# Varying a nanobody against a bacterial KTSC domain-containing protein

Our target was a bacterial KTSC domain-containing protein: MEFPRSSVIKSADYDPEARTLDVTFRTDRRYTYFGVPDHVFDALVTASSAGEYFNTHIRDHYESERH

Our starting nanobody, numbered sequentially rather than by an antibody scheme, was: QLQLVESGGGLVQAGGSLRLSCTASGRTYAMGWFRQGPGKEREFVASIYILLGATYYADSVKGRFTISRDNAKNTLYLQMNSLKSEDTAVYYCAKFKVSFNESDSKSLESAQVWGKGTRVTVSS

This is the structural model for those sequences.
């Protein structure tokens, strides 16, 4: 059955060629993170808590741009 | 730039089977199928989240259609069994953004890249 994987993140779209990670938050804010390796995205989408992984390993570790 | 190419469509008699394929030009994490029948809006058919293996189906196809993926070939499949005339449609492969809730995993809004479609006609 379904398990809630994040109360913070609604969705994510990753481009492995550009190494860009587009994140849509539950607030509907959208950010793009640059230079994100594909192993980081793999870890995000397989984490037991995607929101916790994001806050710990992504939020302040990559340059970002708000949409 | 990600490209999706569908194949396997054709004419089939009711009760028959058909397998659709979709080859992606690059790595994907969530993919699925939508269809558009004559005079109807595009509707969700099935989706798969590749790393976790979770699959989702529209109620109208559960038990008849199976979505699967060959990761080595970067190819998505839709096995369609017990076909009915109402399954007649253009079938579109789509790459989805990864959603962290089930309802968005079936949404048109989650589809980011679309194939050009392959036509399936089920005759009686």
């Amino acid at each position: 059955m379904e398990f809630p994987r994040s109360s913070v993140i609604k969705s994510a779209d990753y481009d492995p060629e550009a190494r860009t990670l587009d994140v849509t938050f539950r607030t509907d804010r959208r950010y793009t993170y640059f230079g994100v390796p594909d192993h980081v995205f793999d870890a995000l989408v397989t984490a037991s808590s995607a929101g916790e992984y994001f806050n710990t390993h992504i939020r302040d570790h990559y340059e970002s741009e708000r949409h | 730039q990600l490209q999706l190419v569908e194949s396997g469509g054709g004419l089939v008699q009711a009760g028959g089977s058909l397998r659709l394929s979709c080859t992606a030009s690059g790595r994907t994490y969530a993919m699925g199928w939508f269809r558009q029948g004559p005079g109807k809006e595009r509707e969700f058919v099935a989706s798969i989240y590749i790393l976790l293996g979770a699959t989702y189906y529209a109620d109208s196809v559960k038990g008849r259609f199976t979505i699967s993926r060959d990761n080595a070939k970067n190819t998505l499949y839709l096995q369609m069994n017990s076909l009915k005339s109402e399954d007649t449609a253009v079938y579109y492969c789509a790459k989805f953004k990864v959603s962290f809730n089930e309802s968005d995993s079936k949404s048109l809004e989650s589809a980011q890249v679309w194939g050009k479609g392959t036509r399936v006609t089920v005759s009686s």

Every structure and binding outcome here was predicted by computer, and none was measured in an experiment.

## 1. Y to R at position 29

With Y to R at position 29, predicted binding went down sharply. In the binder's first variable loop, Y29 had rested against the target's Y14 and F41. Arginine put a flexible, charged chain where a ring had met two other rings, probably a poor exchange, and no reliable pose emerged. The starting design remained our template, the best so far.

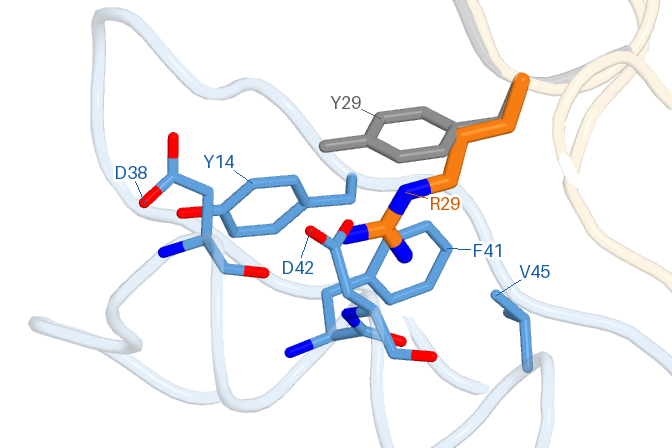
Y to R at position 29, laid onto the template's pose, with the old side chain gray, the new one orange, and target Y14, F41 and neighbors blue. Dashes in these pictures mark polar contacts in a single prediction; the text follows the consensus of the predictions, so the two can differ.

## 2. A to L at position 54

For A to L at position 54, the prediction was far better binding. A54, in the second variable loop, had made no lasting contact, whereas leucine reached target F3, plausibly burying more nonpolar surface. Elsewhere, binder E102 gained contact with target F3 and a salt bridge to target R5, while binder L51 let go of target V45. This mutant became the template.

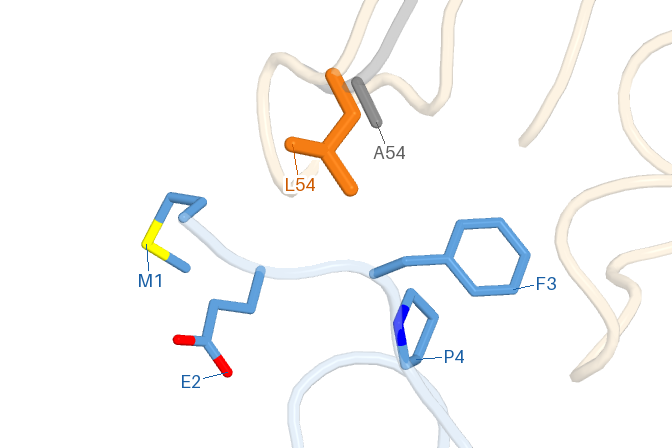
A to L at position 54, beside target M1, E2, F3 and P4.

## 3. Q to Y at position 112

Next came Q to Y at position 112, which hurt predicted binding. Late in the third variable loop, Q112 had only grazed target D13. Tyrosine lay against that aspartate and hydrogen-bonded to it, but binder L51 lost contact with target T46. Perhaps making room for the ring cost more than the bond returned.

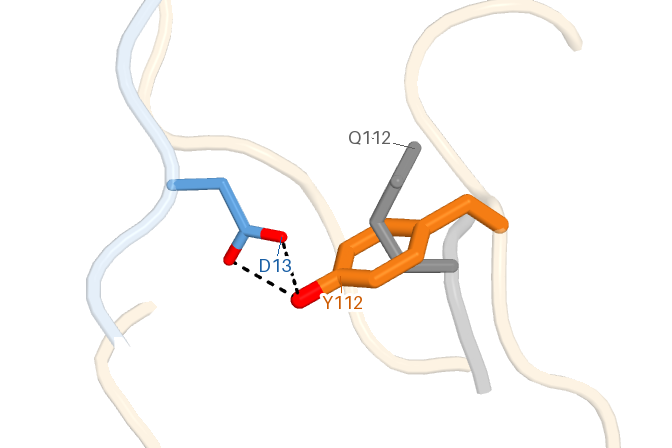
Q to Y at position 112, beside target D13.

## 4. Y to F at position 49

The mutant with Y to F at position 49 was predicted to underperform the template. Y49, in the second loop, had leaned on target F3. Phenylalanine, lacking only the hydroxyl, kept that contact and added target P4, so the contacts did not explain the decline.

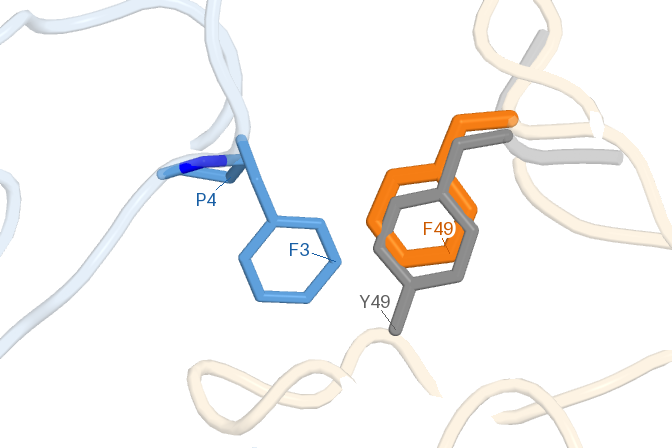
Y to F at position 49, near target F3 and P4.

## 5. F to M at position 100

The binder carrying F to M at position 100 lost much of its predicted affinity. In the third loop, F100 had nestled among target P4, R5, S6, I9, K10, S11 and A50, with its backbone hydrogen-bonded to target K10 and R26. Methionine left no convincing pose. Although hydrophobic, it presumably could not fill that space as a flat, rigid ring had.

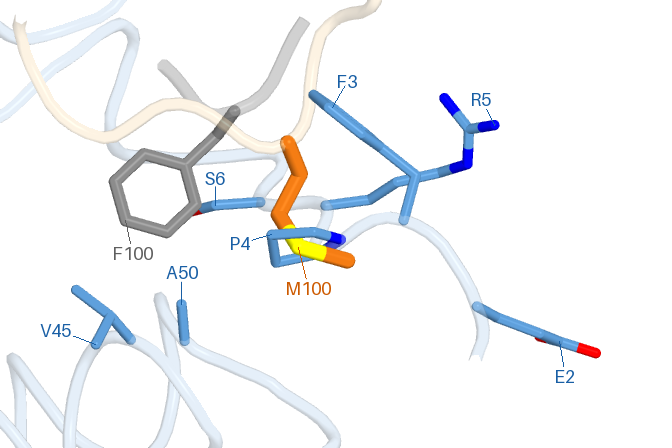
F to M at position 100, overlaid on the template's pose near target P4, R5, S6 and A50.

## 6. R to E at position 27

As a result of R to E at position 27, a great deal of predicted affinity was lost. R27, in the first loop, had formed salt bridges with D38 and D42 on a target helix. Glutamate reversed the charge facing those two acids, probably turning attraction into repulsion, and the binder could not be placed with confidence.

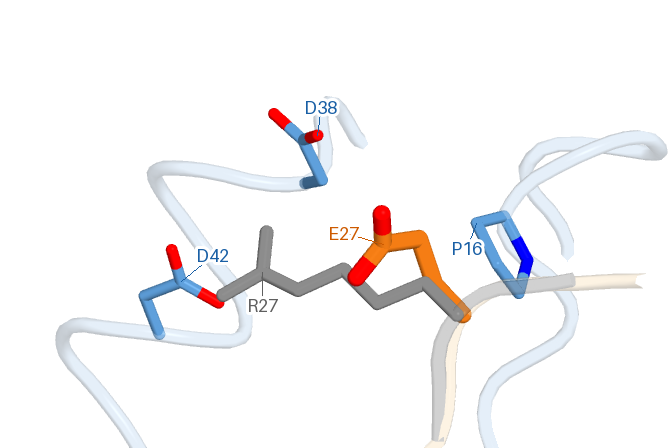
R to E at position 27, overlaid on the template's pose near target D38 and D42.

## 7. V to E at position 98

What happened with V to E at position 98 was that modelled binding fell steeply. In the third loop, V98 had paired its backbone with that of target A12 and pressed its side chain against target F41 and V45. Burying a charge on that greasy patch would be costly, which may explain why no dependable complex appeared.

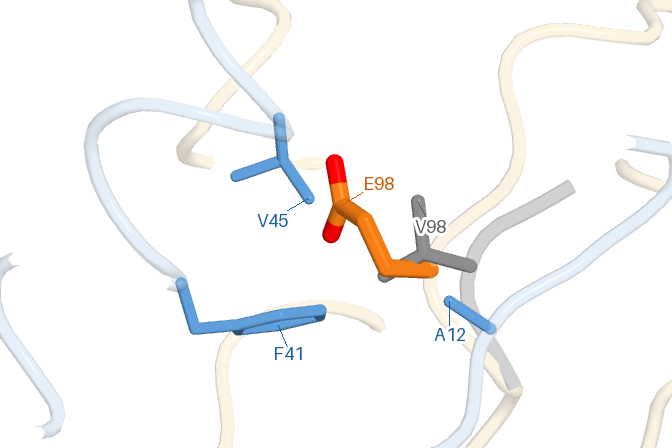
V to E at position 98, overlaid on the template's pose near target A12, F41 and V45.

## 8. F to Y at position 100

For F to Y at position 100, the computed verdict was far worse. Recall how closely the target's R5, S6, I9, A50 and their neighbors had surrounded this ring. Adding one hydroxyl left the pose uncertain, suggesting that the site lacked either room or a partner for a polar tip.

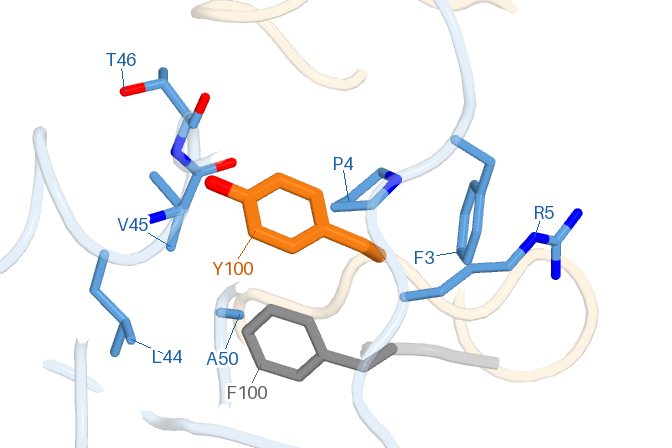
F to Y at position 100, overlaid on the template's pose near target R5, L44, V45 and A50.

## 9. K to S at position 97

Then came K to S at position 97, which badly hurt predicted binding. K97, in the third loop, had stretched across S11 and D13 on a target strand. With serine, no trustworthy pose was found. It was probably too short to cover that surface, and losing a positive charge near the aspartate may also have mattered.

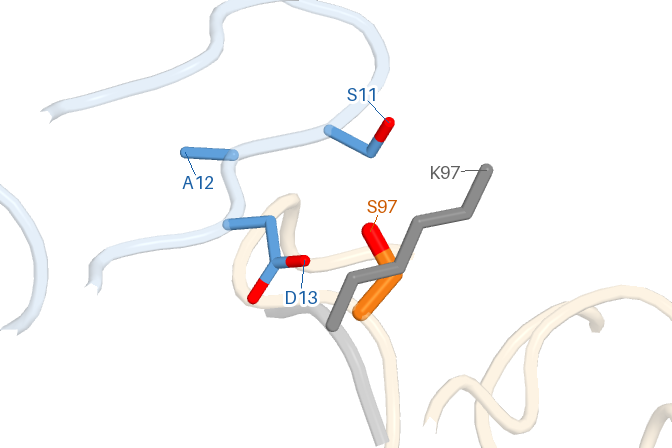
K to S at position 97, overlaid on the template's pose near target S11, A12 and D13.

## 10. L to Y at position 52

With L to Y at position 52, the mutant fell far short of the template in predicted binding. L52, in the second loop, had touched target M1, P4 and T46. Tyrosine kept the first two but traded T46 for a hydrogen bond to the backbone of target V45. That bond apparently could not make up for leucine's more compact fit.

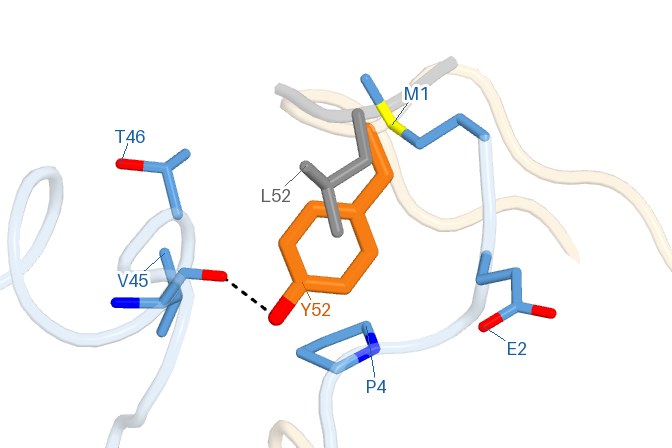
L to Y at position 52, among target M1, P4, V45 and T46.

## 11. Q to N at position 112

The binder carrying Q to N at position 112 gained predicted affinity. Where glutamine had merely brushed target D13, asparagine hydrogen-bonded to it, and binder S105 picked up contact with target F3. Remember that tyrosine had also bonded to D13, so the advantage may have come from doing so with little bulk. The mutation joined L54 in the template.

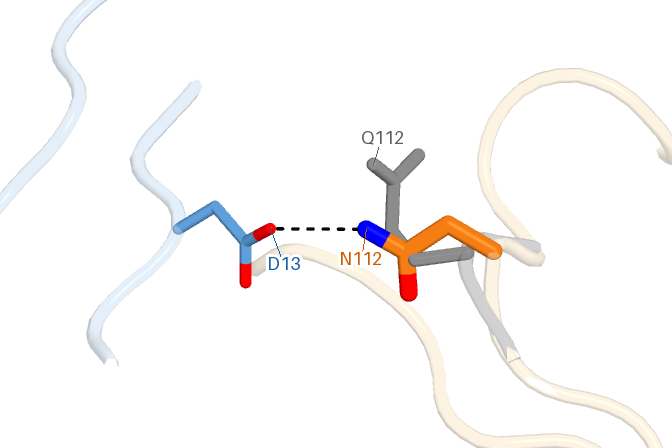
Q to N at position 112, beside target D13.

## 12. Y to I at position 49

As a result of Y to I at position 49, predicted affinity rose. Isoleucine gave up tyrosine's contact with target F3 and only skimmed target R5 and V45. Around it, binder L51 regained target V45, and binder F100 formed a backbone hydrogen bond with target R5. Meanwhile, binder L52 and F100 lost target P4, and binder L54 lost target F3.

The smaller, branched side chain may have let the loops settle in a way that neither aromatic ring allowed. This mutation was carried forward.

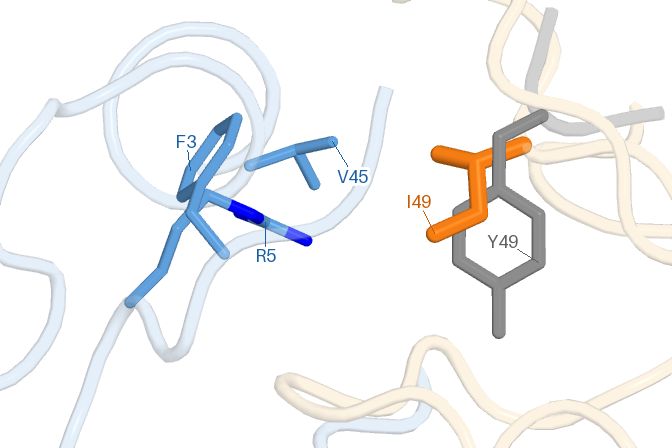
Y to I at position 49, near target F3, R5 and V45.

## 13. R to H at position 27

With R to H at position 27, predicted binding dropped a long way. Arginine had still bridged target D38 and D42, whereas the mutant had no well-defined pose. Histidine, shorter and mostly uncharged at neutral pH, probably could not sustain those salt bridges. Simply avoiding a negative charge here did not seem to be enough.

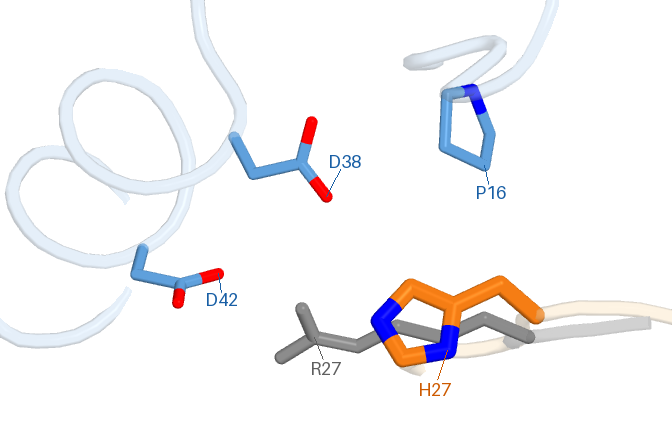
R to H at position 27, overlaid on the template's pose near target D38 and D42.

## 14. F to E at position 100

For F to E at position 100, the prediction was far weaker binding. In this template, F100 had sat among target R5, S6, I9, S11, A12 and A50. Glutamate removed the ring and brought a charge that was likely expensive to strip of water. No credible arrangement of the two proteins remained.

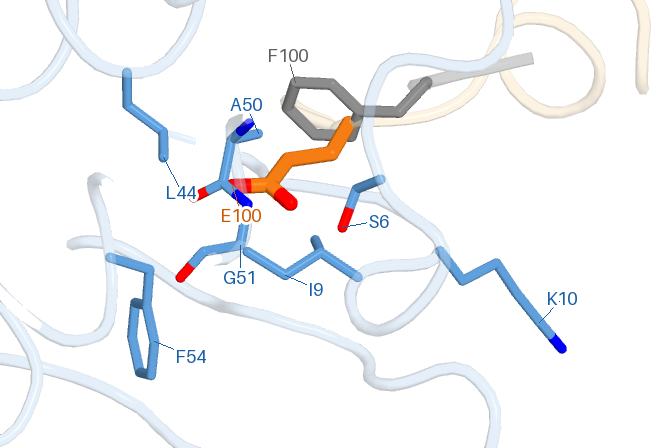
F to E at position 100, overlaid on the template's pose near target S6, I9, L44 and A50.

## 15. F to Q at position 96

Next was F to Q at position 96, which helped predicted binding. F96, in the third loop, had no consistent partner on the target, and glutamine made only glancing contact with target D13. So faint a touch did not explain the gain, though a polar residue may have suited the loop better. This mutant became the template.

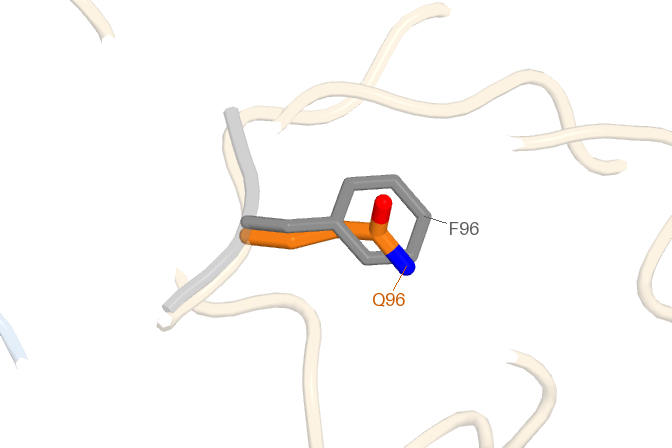
F to Q at position 96, with no target residue close enough to draw.

## 16. V to N at position 98

The mutant with V to N at position 98 was predicted to trail the template by a wide margin. Valine had still held the backbone of target A12 and covered target F41 and V45, but asparagine left the placement unresolved. Since a neutral amide fared poorly just as glutamate had, the likely problem was polarity, beyond charge alone.

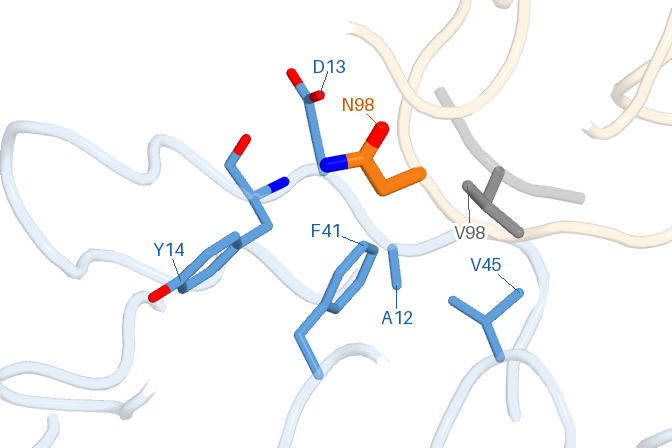
V to N at position 98, overlaid on the template's pose near target A12, F41 and V45.

## What this target wanted from a binder

The best design overall combined Y to I at position 49, A to L at position 54, F to Q at position 96 and Q to N at position 112. It was predicted to bind far better than the start, in a confidently modelled complex.

Its sequence was: QLQLVESGGGLVQAGGSLRLSCTASGRTYAMGWFRQGPGKEREFVASIIILLGLTYYADSVKGRFTISRDNAKNTLYLQMNSLKSEDTAVYYCAKQKVSFNESDSKSLESANVWGKGTRVTVSS

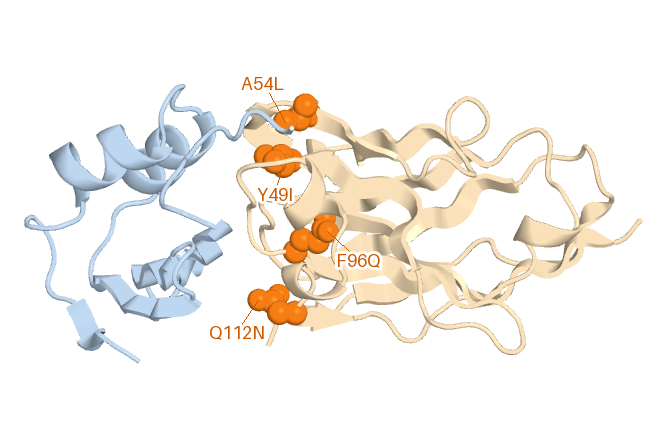
The whole final complex, with the target pale blue, the binder pale orange and the side chains that differ from the start as orange spheres.

So what did the predictions favor? In the binder's third loop, they favored phenylalanine at 100, among target R5, I9 and A50, and a small hydrophobic valine at 98, against target F41 and V45. Both also made backbone hydrogen bonds to the target. Around target D13, they favored a long lysine at 97 and a compact hydrogen-bond donor at 112, alongside a salt bridge from binder K95, which was never varied.

In the first loop, they favored arginine at 27 for the target's acidic D38 and D42, and tyrosine at 29 for its aromatic Y14 and F41. In the second, they preferred aliphatic side chains: isoleucine at 49 and leucine at 52 and 54. Binder L54 no longer touched target F3 by the end, however, and like I49 and Q96 it may have contributed indirectly.

The predictions argued against polar residues at 98, against losing the positive side chains at 27 and 97 or the ring at 29, and against aromatic bulk at 49, 52 and 112, even where it brought new contacts. At 100, they disfavored even substitutes as close as methionine and tyrosine.